Interface mutations in a minibinder against Marseillevirus eIF5

The target was eukaryotic translation initiation factor 5 (eIF5) from Marseillevirus.

Target sequence: MYVTRATPKIVAIDLDCGEDPFYRYKTRQLKIIDNGNARTFFENIKDVSKDLNILPSFLPKFLAIELGTSSGFEKGRNLWYIAGSHSTNSIHEKLSVFIRGFVLCKTCGQPELSYEAKRGKVLMSCRGCGETTYQNEHEKFCKFMVKELR

Starting minibinder sequence: GEEEKKEILEKMEKFFIGEKSLEEVLSEENLKEAAKSPKYAESYGRRAGRMQVLQERLKNPKLSDEEIIKAYNKAKEKALKAVEKVLQ

In silico complex, binder last:
């Protein structure tokens, strides 16, 4: 059986740079599956997570915290989700917050960050410019990250 | 080693439009485009910084973090000053 899938849309990682001729850092666009009121599923969050160099659990958890709900993984569908019905716009708004806070280097703007748990906090190191920064915001999510990075 | 050089060259090809040196990133064509908005200028400067780091790592894959930061900032500052001069 031959399976043909639509090519996922590719967007700039920094959404403010979509029209910038000098910006070439791209990610697959996060797609949700509209599933009514029970759960909002993410079609391609594993791929987006790979493009952003993050663990696949990070985005569902961050989005759940920001939207006041819970996240999970449904094995039968092999999909991550957040509880409840959430619009594409609200999810993409919170994704933008995550990208600015955790993906883009504060110094060089390159999405080349890596993470380690250090002194109970998340240390972010840029593979592009070499700068390091502790994350001082999003305490609840950072506690989750520290636990996942141990 | 050779694997590190291959990764650096691959990044140059993936993230740059055939440019392989800071001089090429700072071309008059790119400068003209960078001057069209403050956002493009910032991106041009970050691109210059990144290219300089990749070039320095090709010369010496064992650069210290301090040397990387200095190389990045110096190239970015040079790029942004060039834009400022054009906008005068």
């Amino acid at each position: 059986m031959y399976v043909t899938r639509a090519t996922p849309k590719i967007v700039a990682i920094d959404l403010d740079c979509g029209e910038d001729p000098f910006y070439r850092y791209k990610t697959r666009q996060l797609k949700i599956i509209d599933n009514g009121n029970a759960r909002t599923f993410f079609e391609n969050i594993k791929d987006v997570s790979k493009d952003l160099n993050i663990l696949p659990s990070f985005l569902p958890k961050f989005l759940a915290i920001e939207l006041g709900t819970s996240s999970g993984f449904e094995k039968g569908r092999n999909l991550w989700y957040i509880a409840g019905s959430h619009s594409t716009n609200s999810i993409h708004e919170k994704l933008s917050v995550f990208i600015r806070g955790f993906v883009l280097c504060k110094t060089c703007g390159q999405p080349e960050l890596s993470y380690e748990a250090k002194r109970g906090k998340v240390l972010m190191s840029c593979r592009g410019c070499g700068e390091t920064t502790y994350q001082n915001e999003h305490e609840k999510f950072c506690k989750f990250m520290v636990k996942e990075l141990r | 080693g050779e694997e590190e050089k291959k990764e650096i060259l691959e990044k140059m090809e993936k993230f740059f439009i055939g440019e392989k040196s800071l001089e090429e990133v700072l071309s008059e064509e790119n400068l003209k485009e960078a001057a069209k908005s403050p956002k493009y200028a910032e991106s041009y400067g970050r691109r210059a910084g990144r290219m300089q780091v990749l070039q320095e790592r090709l010369k010496n894959p064992k650069l210290s973090d301090e040397e990387i930061i200095k190389a990045y900032n110096k190239a970015k500052e040079k790029a942004l000053k060039a834009v400022e001069k054009v906008l005068q």

All structures and mutation effects described here were computed, not measured in experiments.

1. Phe15Ile, in binder helix 1, was predicted to strengthen binding. The starting design could not be placed reliably on the target, whereas this variant docked with Ile15 against target Tyr25. Isoleucine offers that ring a compact nonpolar partner, though there were no starting contacts to show why phenylalanine did worse. This variant became the parent sequence.

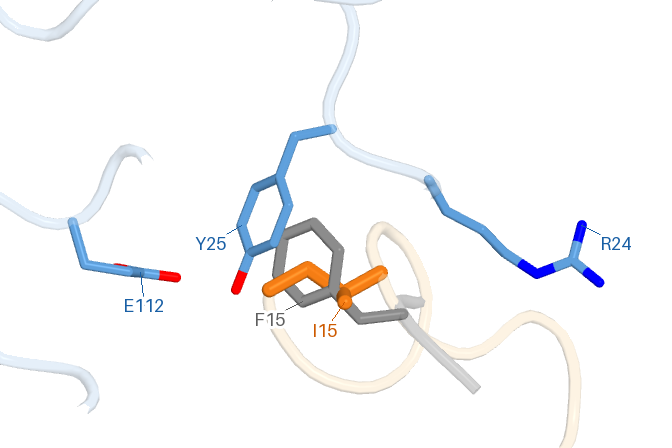
Phe15Ile near target Arg24, Tyr25 and Glu112, with the old side chain gray, the new one orange and target residues blue. Each close-up shows one of several predicted models, with close polar atoms joined by dashes; the text counts only contacts that most of the models share.

2. Arg50Thr, in helix 4, lowered predicted affinity. The arginine had lain against target Gln110 and Gly128, formed a salt bridge with Glu112 and hydrogen-bonded to the Arg127 backbone. The short, neutral threonine only grazed target Tyr25 and Gln110. Binder Lys11 gained contact with target Glu112 but also approached the like-charged Arg127, apparently a poor exchange.

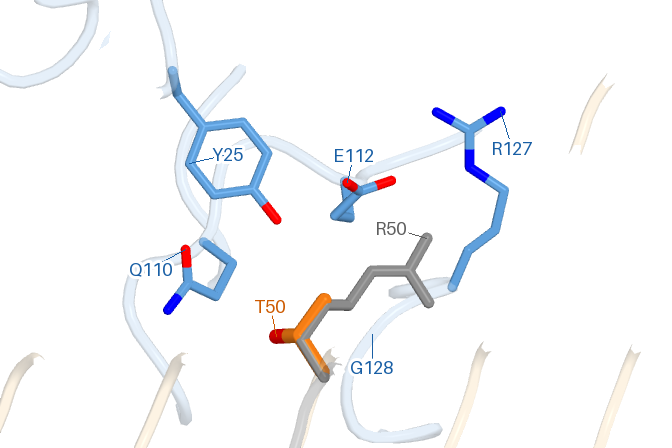
Arg50Thr with target Tyr25, Gln110, Glu112, Arg127 and Gly128.

3. Ile15Lys was expected to reduce affinity sharply. Isoleucine had rested on target Tyr25, and with lysine no dependable binding mode emerged. A flexible, charged side chain probably suits this aromatic patch poorly.

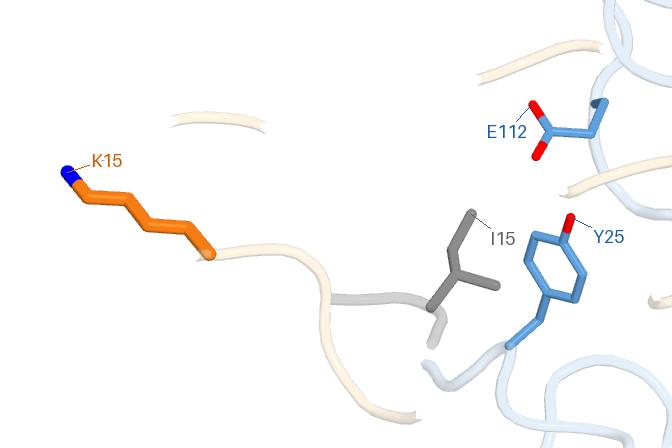
Ile15Lys laid onto the parent pose, beside target Tyr25 and Glu112.

4. Ile17Glu/Ser43Phe/Arg47Met gave much lower predicted affinity and no trustworthy complex. In the parent sequence, loop residue Ile17 touched target Arg24, while Ser43 and Arg47 on helix 4 met target Phe22. Ser43 also hydrogen-bonded to target Asp20, which a phenylalanine side chain cannot do, but any of the mutations could have been responsible.

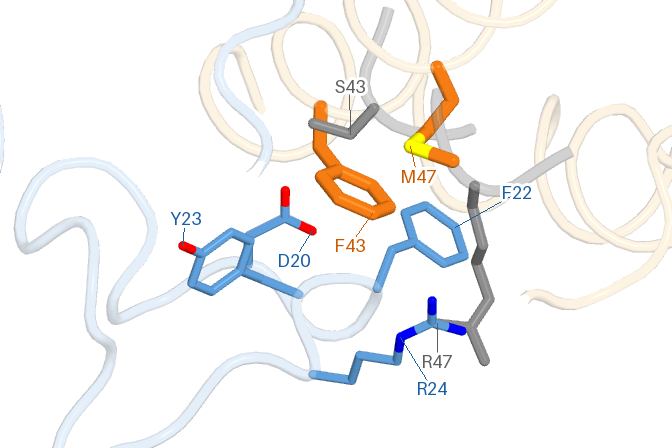
Ser43Phe and Arg47Met with target Asp20, Phe22, Tyr23 and Arg24.

5. Lys14His/Ser43Phe/Arg46Met was predicted to weaken binding greatly, leaving the binder's placement uncertain. Lys14 in helix 1 had only brushed target Arg24, but Ser43 and Arg46 had hydrogen-bonded to target Asp20 and the Cys108 backbone, respectively. Replacing these helix 4 donors with nonpolar groups was a plausible cause, although neither change was isolated.

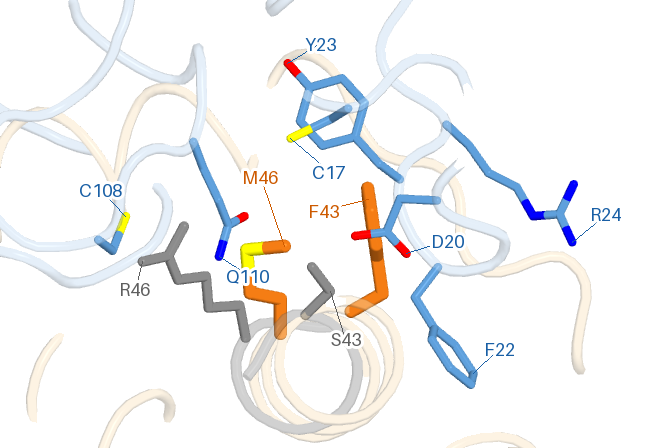
Ser43Phe and Arg46Met overlaid on the parent pose, near target Asp20, Phe22, Cys108 and Gln110.

6. With Tyr44Phe/Arg47Glu/Tyr72Phe, predicted affinity fell steeply and no reliable docking remained. Binder Tyr44 and Arg47 had contacted target Phe22, and Tyr72 in helix 5 had covered target Cys108, Gly128 and Cys129. The lost hydroxyls may have mattered, or the new negative charge near the target's Glu19 and Asp20, but the contacts could not decide this.

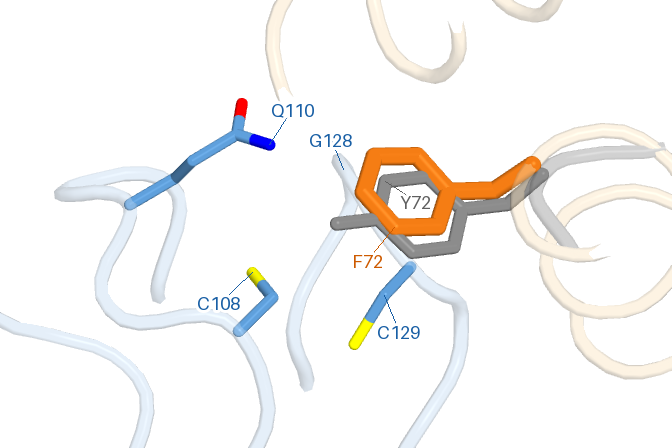
Tyr72Phe superimposed on the parent pose, with target Cys108, Gln110, Gly128 and Cys129.

7. Ile17Phe/Ser43Asn/Ile69Phe was expected to reduce affinity severely. The original residues had met the target at Arg24, at Asp20 and Phe22, and at Gly130, respectively, whereas the variant had no well-defined position. Every replacement was larger, so crowding was possible. The parent sequence still carried only Phe15Ile.

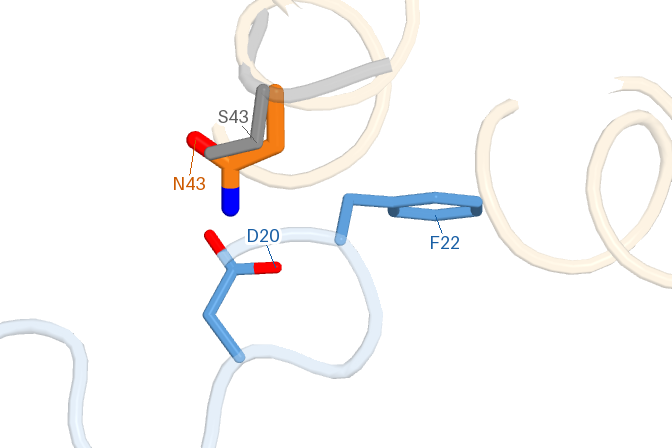
Ser43Asn laid onto the parent pose, next to target Asp20 and Phe22.

8. Ile15Tyr/Arg47Tyr/Ile69Lys gave much higher predicted affinity. Binder Tyr15 and Tyr47 kept the contacts with target Tyr25 and Phe22, now as aromatic pairs, and position 47 no longer held a positive charge near target Arg24. In helix 5, Lys69 still touched target Gly130 and added a salt bridge to Glu131. Elsewhere, binder Arg50 gained a hydrogen bond to target Gln110, while binder Tyr40 lost contact with Phe22. Ring packing and better charge matching probably both helped, though their shares could not be separated. All three mutations were carried forward.

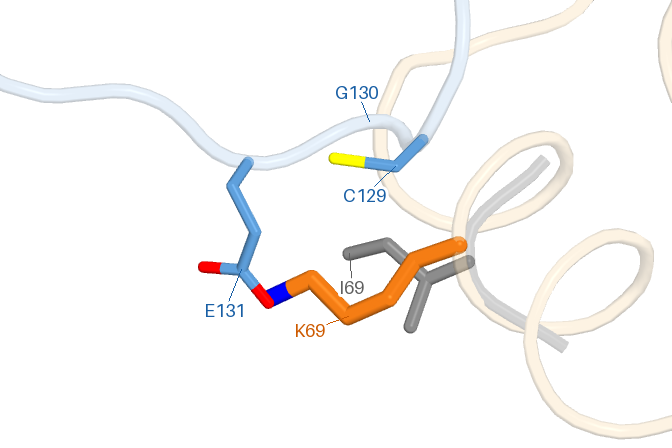
Ile69Lys with target Cys129, Gly130 and Glu131.

9. Arg46Trp was predicted to weaken binding. Tryptophan still lay against target Cys108 but lacked arginine's hydrogen bond to its backbone, and the bond from binder Arg50 to target Gln110 also disappeared. Bulk alone seemed unable to replace a flexible donor reaching the main chain.

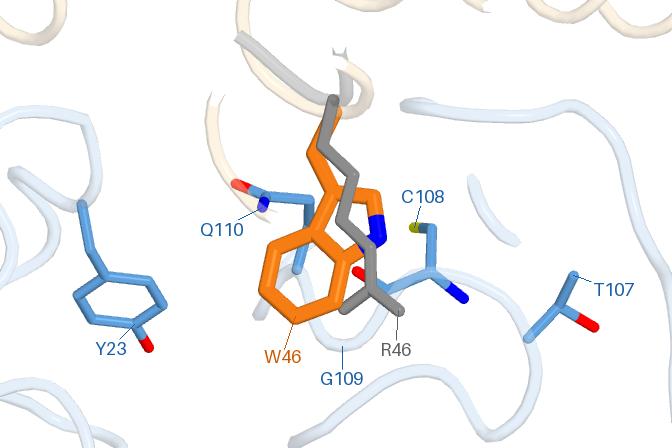
Arg46Trp beside target Tyr23 and Thr107 through Gln110.

10. Predicted affinity for Arg46Tyr/Asp65Met was lower than for the parent sequence. Tyr46 preserved packing with target Cys108 but gave up the backbone hydrogen bond. In helix 5, Met65 reached target Ser125 as well as Gly130, which aspartate had already touched. Given the previous variant, the loss at position 46 probably outweighed any benefit from this packing.

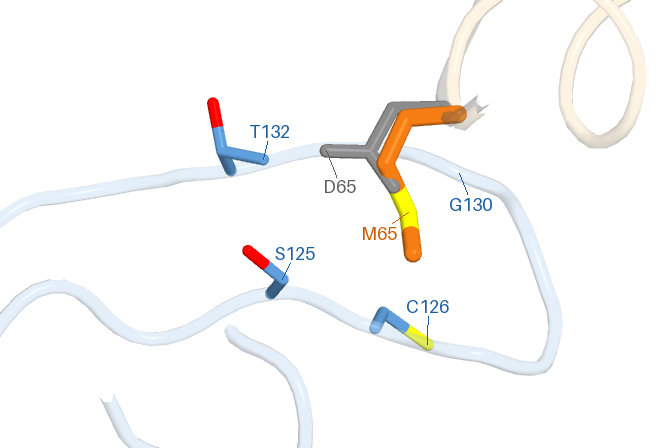
Asp65Met with target Ser125, Cys126, Gly130 and Thr132.

11. Tyr40Phe/Tyr47Phe, which removed two hydroxyls from helix 4, was expected to reduce affinity. Position 40 stayed against target Pro21 but lost Asp20, while position 47 kept target Phe22 and added Arg24. Binder Glu19 gained a salt bridge to that arginine, but binder Arg57 came near the like-charged target Arg127. These mixed changes gave no clear explanation, although tyrosine may better suit such a partly polar loop.

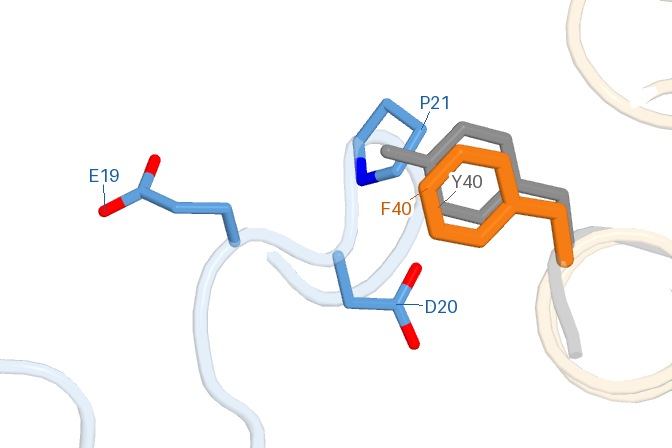
Tyr40Phe near target Glu19, Asp20 and Pro21.

12. Arg50Thr/Asp65Phe was expected to enhance affinity, and it became the parent sequence. Thr50 lost arginine's contact with target Tyr25 but retained the packing and hydrogen bond with Gln110. Where Asp65 had met only target Gly130, phenylalanine also spread over Ser125, Cys126 and Arg127. Because Arg50Thr alone had been unfavorable, the ring was the likelier source of the gain, although the background had changed since that test.

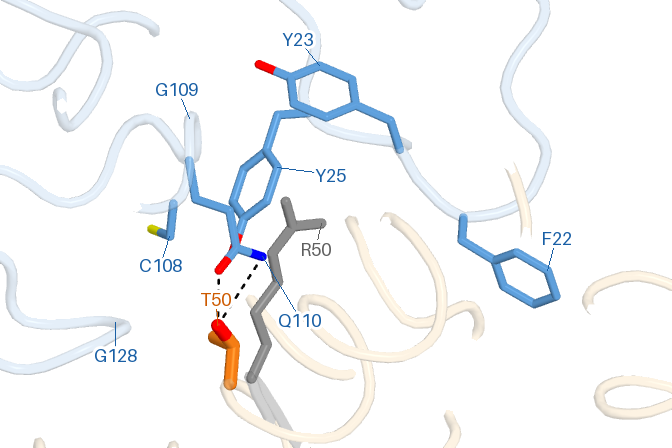
Arg50Thr among target Phe22, Tyr25, Cys108, Gln110 and Gly128.

13. Glu7Lys/Phe65Met lowered predicted affinity. Position 7 in helix 1 made no persistent target contact with either residue. Met65 held on to target Ser125 and Gly130 but lost Cys126 and Arg127, and a new contact between binder Val53 and target Gly128 apparently did not compensate. This supported a broad ring at position 65, without excluding an effect of the charge reversal.

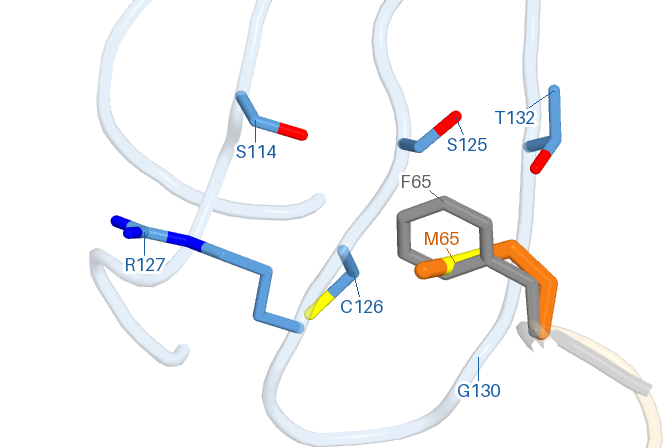
Phe65Met with target Ser125, Cys126, Arg127 and Gly130.

14. Asn30Phe/Arg46Lys/Ile68Val was predicted to weaken binding greatly. Yet each position kept its target partners: Phe22 for residue 30 in helix 3, Cys108 and its backbone for residue 46, and Cys129 and Gly130 for residue 68 in helix 5. Elsewhere, binder Ile17 lost target Arg24, binder Lys20 moved against that like-charged residue, and binder Phe65 lost target Gly130. A shift in seating may have contributed, but the contacts did not fully explain so large a drop.

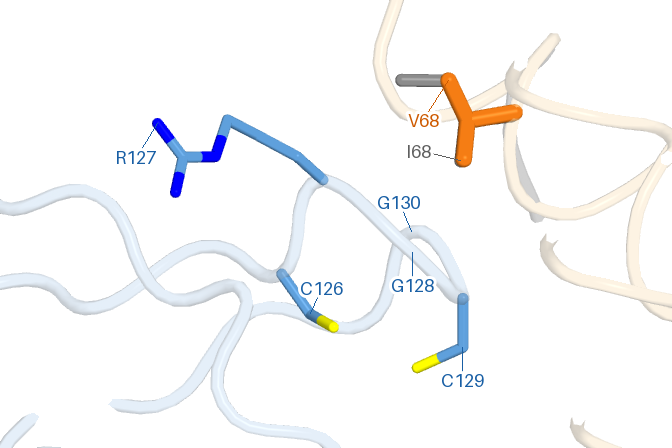
Ile68Val alongside target Cys126 through Gly130.

15. Lys39Arg, in helix 4, left predicted affinity essentially unchanged and was not kept. Both side chains hydrogen-bonded to the backbone of target Asp16, so either long, positive donor seemed adequate.

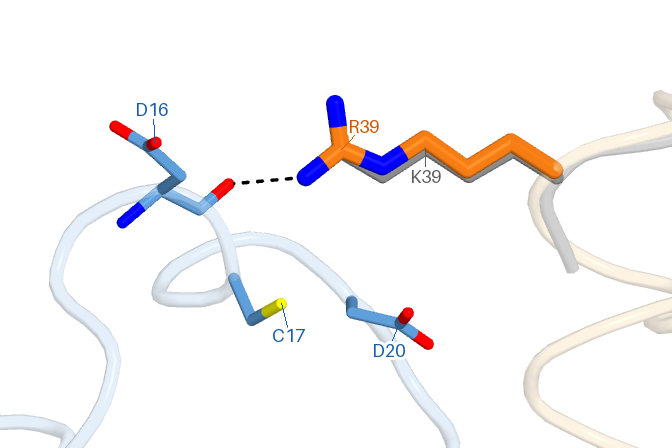
Lys39Arg with target Asp16, Cys17 and Asp20.

16. Arg57Glu, also in helix 4, was expected to reduce affinity sharply, and the complex could no longer be modelled with confidence. Binder Arg57 had lain against target Arg127 despite their shared charge, so glutamate might have seemed a natural partner. Arginines can stack through their flat guanidinium groups, which may have mattered here, but the cause remained unresolved.

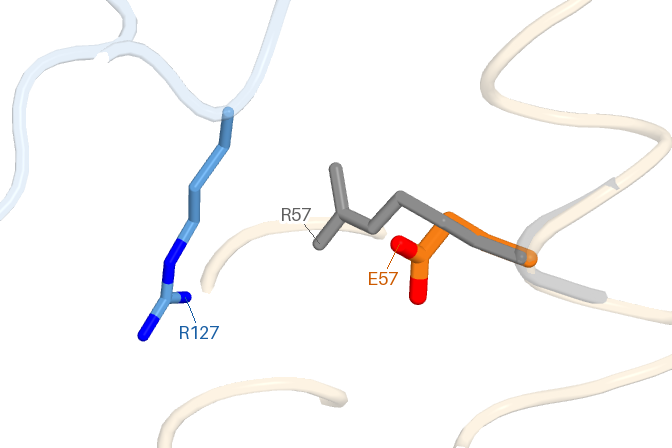
Arg57Glu overlaid on the parent pose, beside target Arg127.

The best design was variant 12, which differed from the start by Phe15Tyr/Arg47Tyr/Arg50Thr/Asp65Phe/Ile69Lys. It had far higher predicted affinity and a confidently modelled interface.

Final sequence: GEEEKKEILEKMEKYFIGEKSLEEVLSEENLKEAAKSPKYAESYGRYAGTMQVLQERLKNPKLSFEEIKKAYNKAKEKALKAVEKVLQ

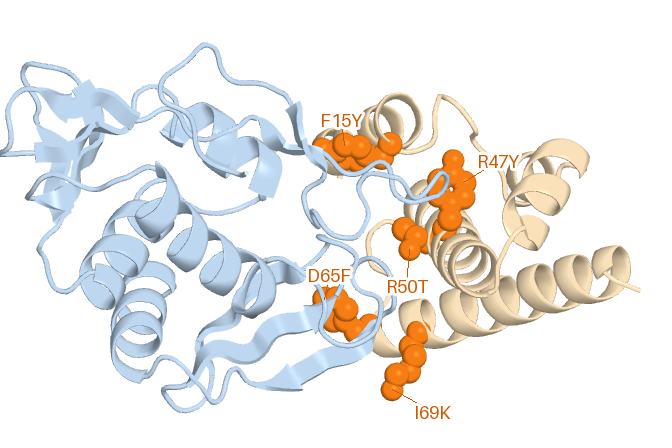
The final complex, with the target pale blue, the binder pale orange and side chains that differ from the start as orange spheres.

Overall, the predictions favored a binder that engaged two target regions. Around the target's Asp20 to Tyr25 loop, they favored binder tyrosines at 15 against Tyr25, at 44 and 47 against Phe22, and at 40 against Asp20 and Pro21. Binder Ile17 covered target Arg24, and a small donor, Ser43, reached target Asp20.

Across the cysteine-bearing region, they favored binder Arg46 bonding to the target Cys108 backbone and a polar residue at 50 able to reach target Gln110. Helix 5 did best with a broad Phe65 over target Ser125 to Arg127, Ile68 and Tyr72 against target Cys129, and a positive Lys69 paired with target Glu131.

The clearest things to avoid were lysine at binder position 15, glutamate at 57 and aromatic replacements at 46. Larger residues at 43 and tyrosine-to-phenylalanine swaps were also disfavored, though they were tested only in combinations.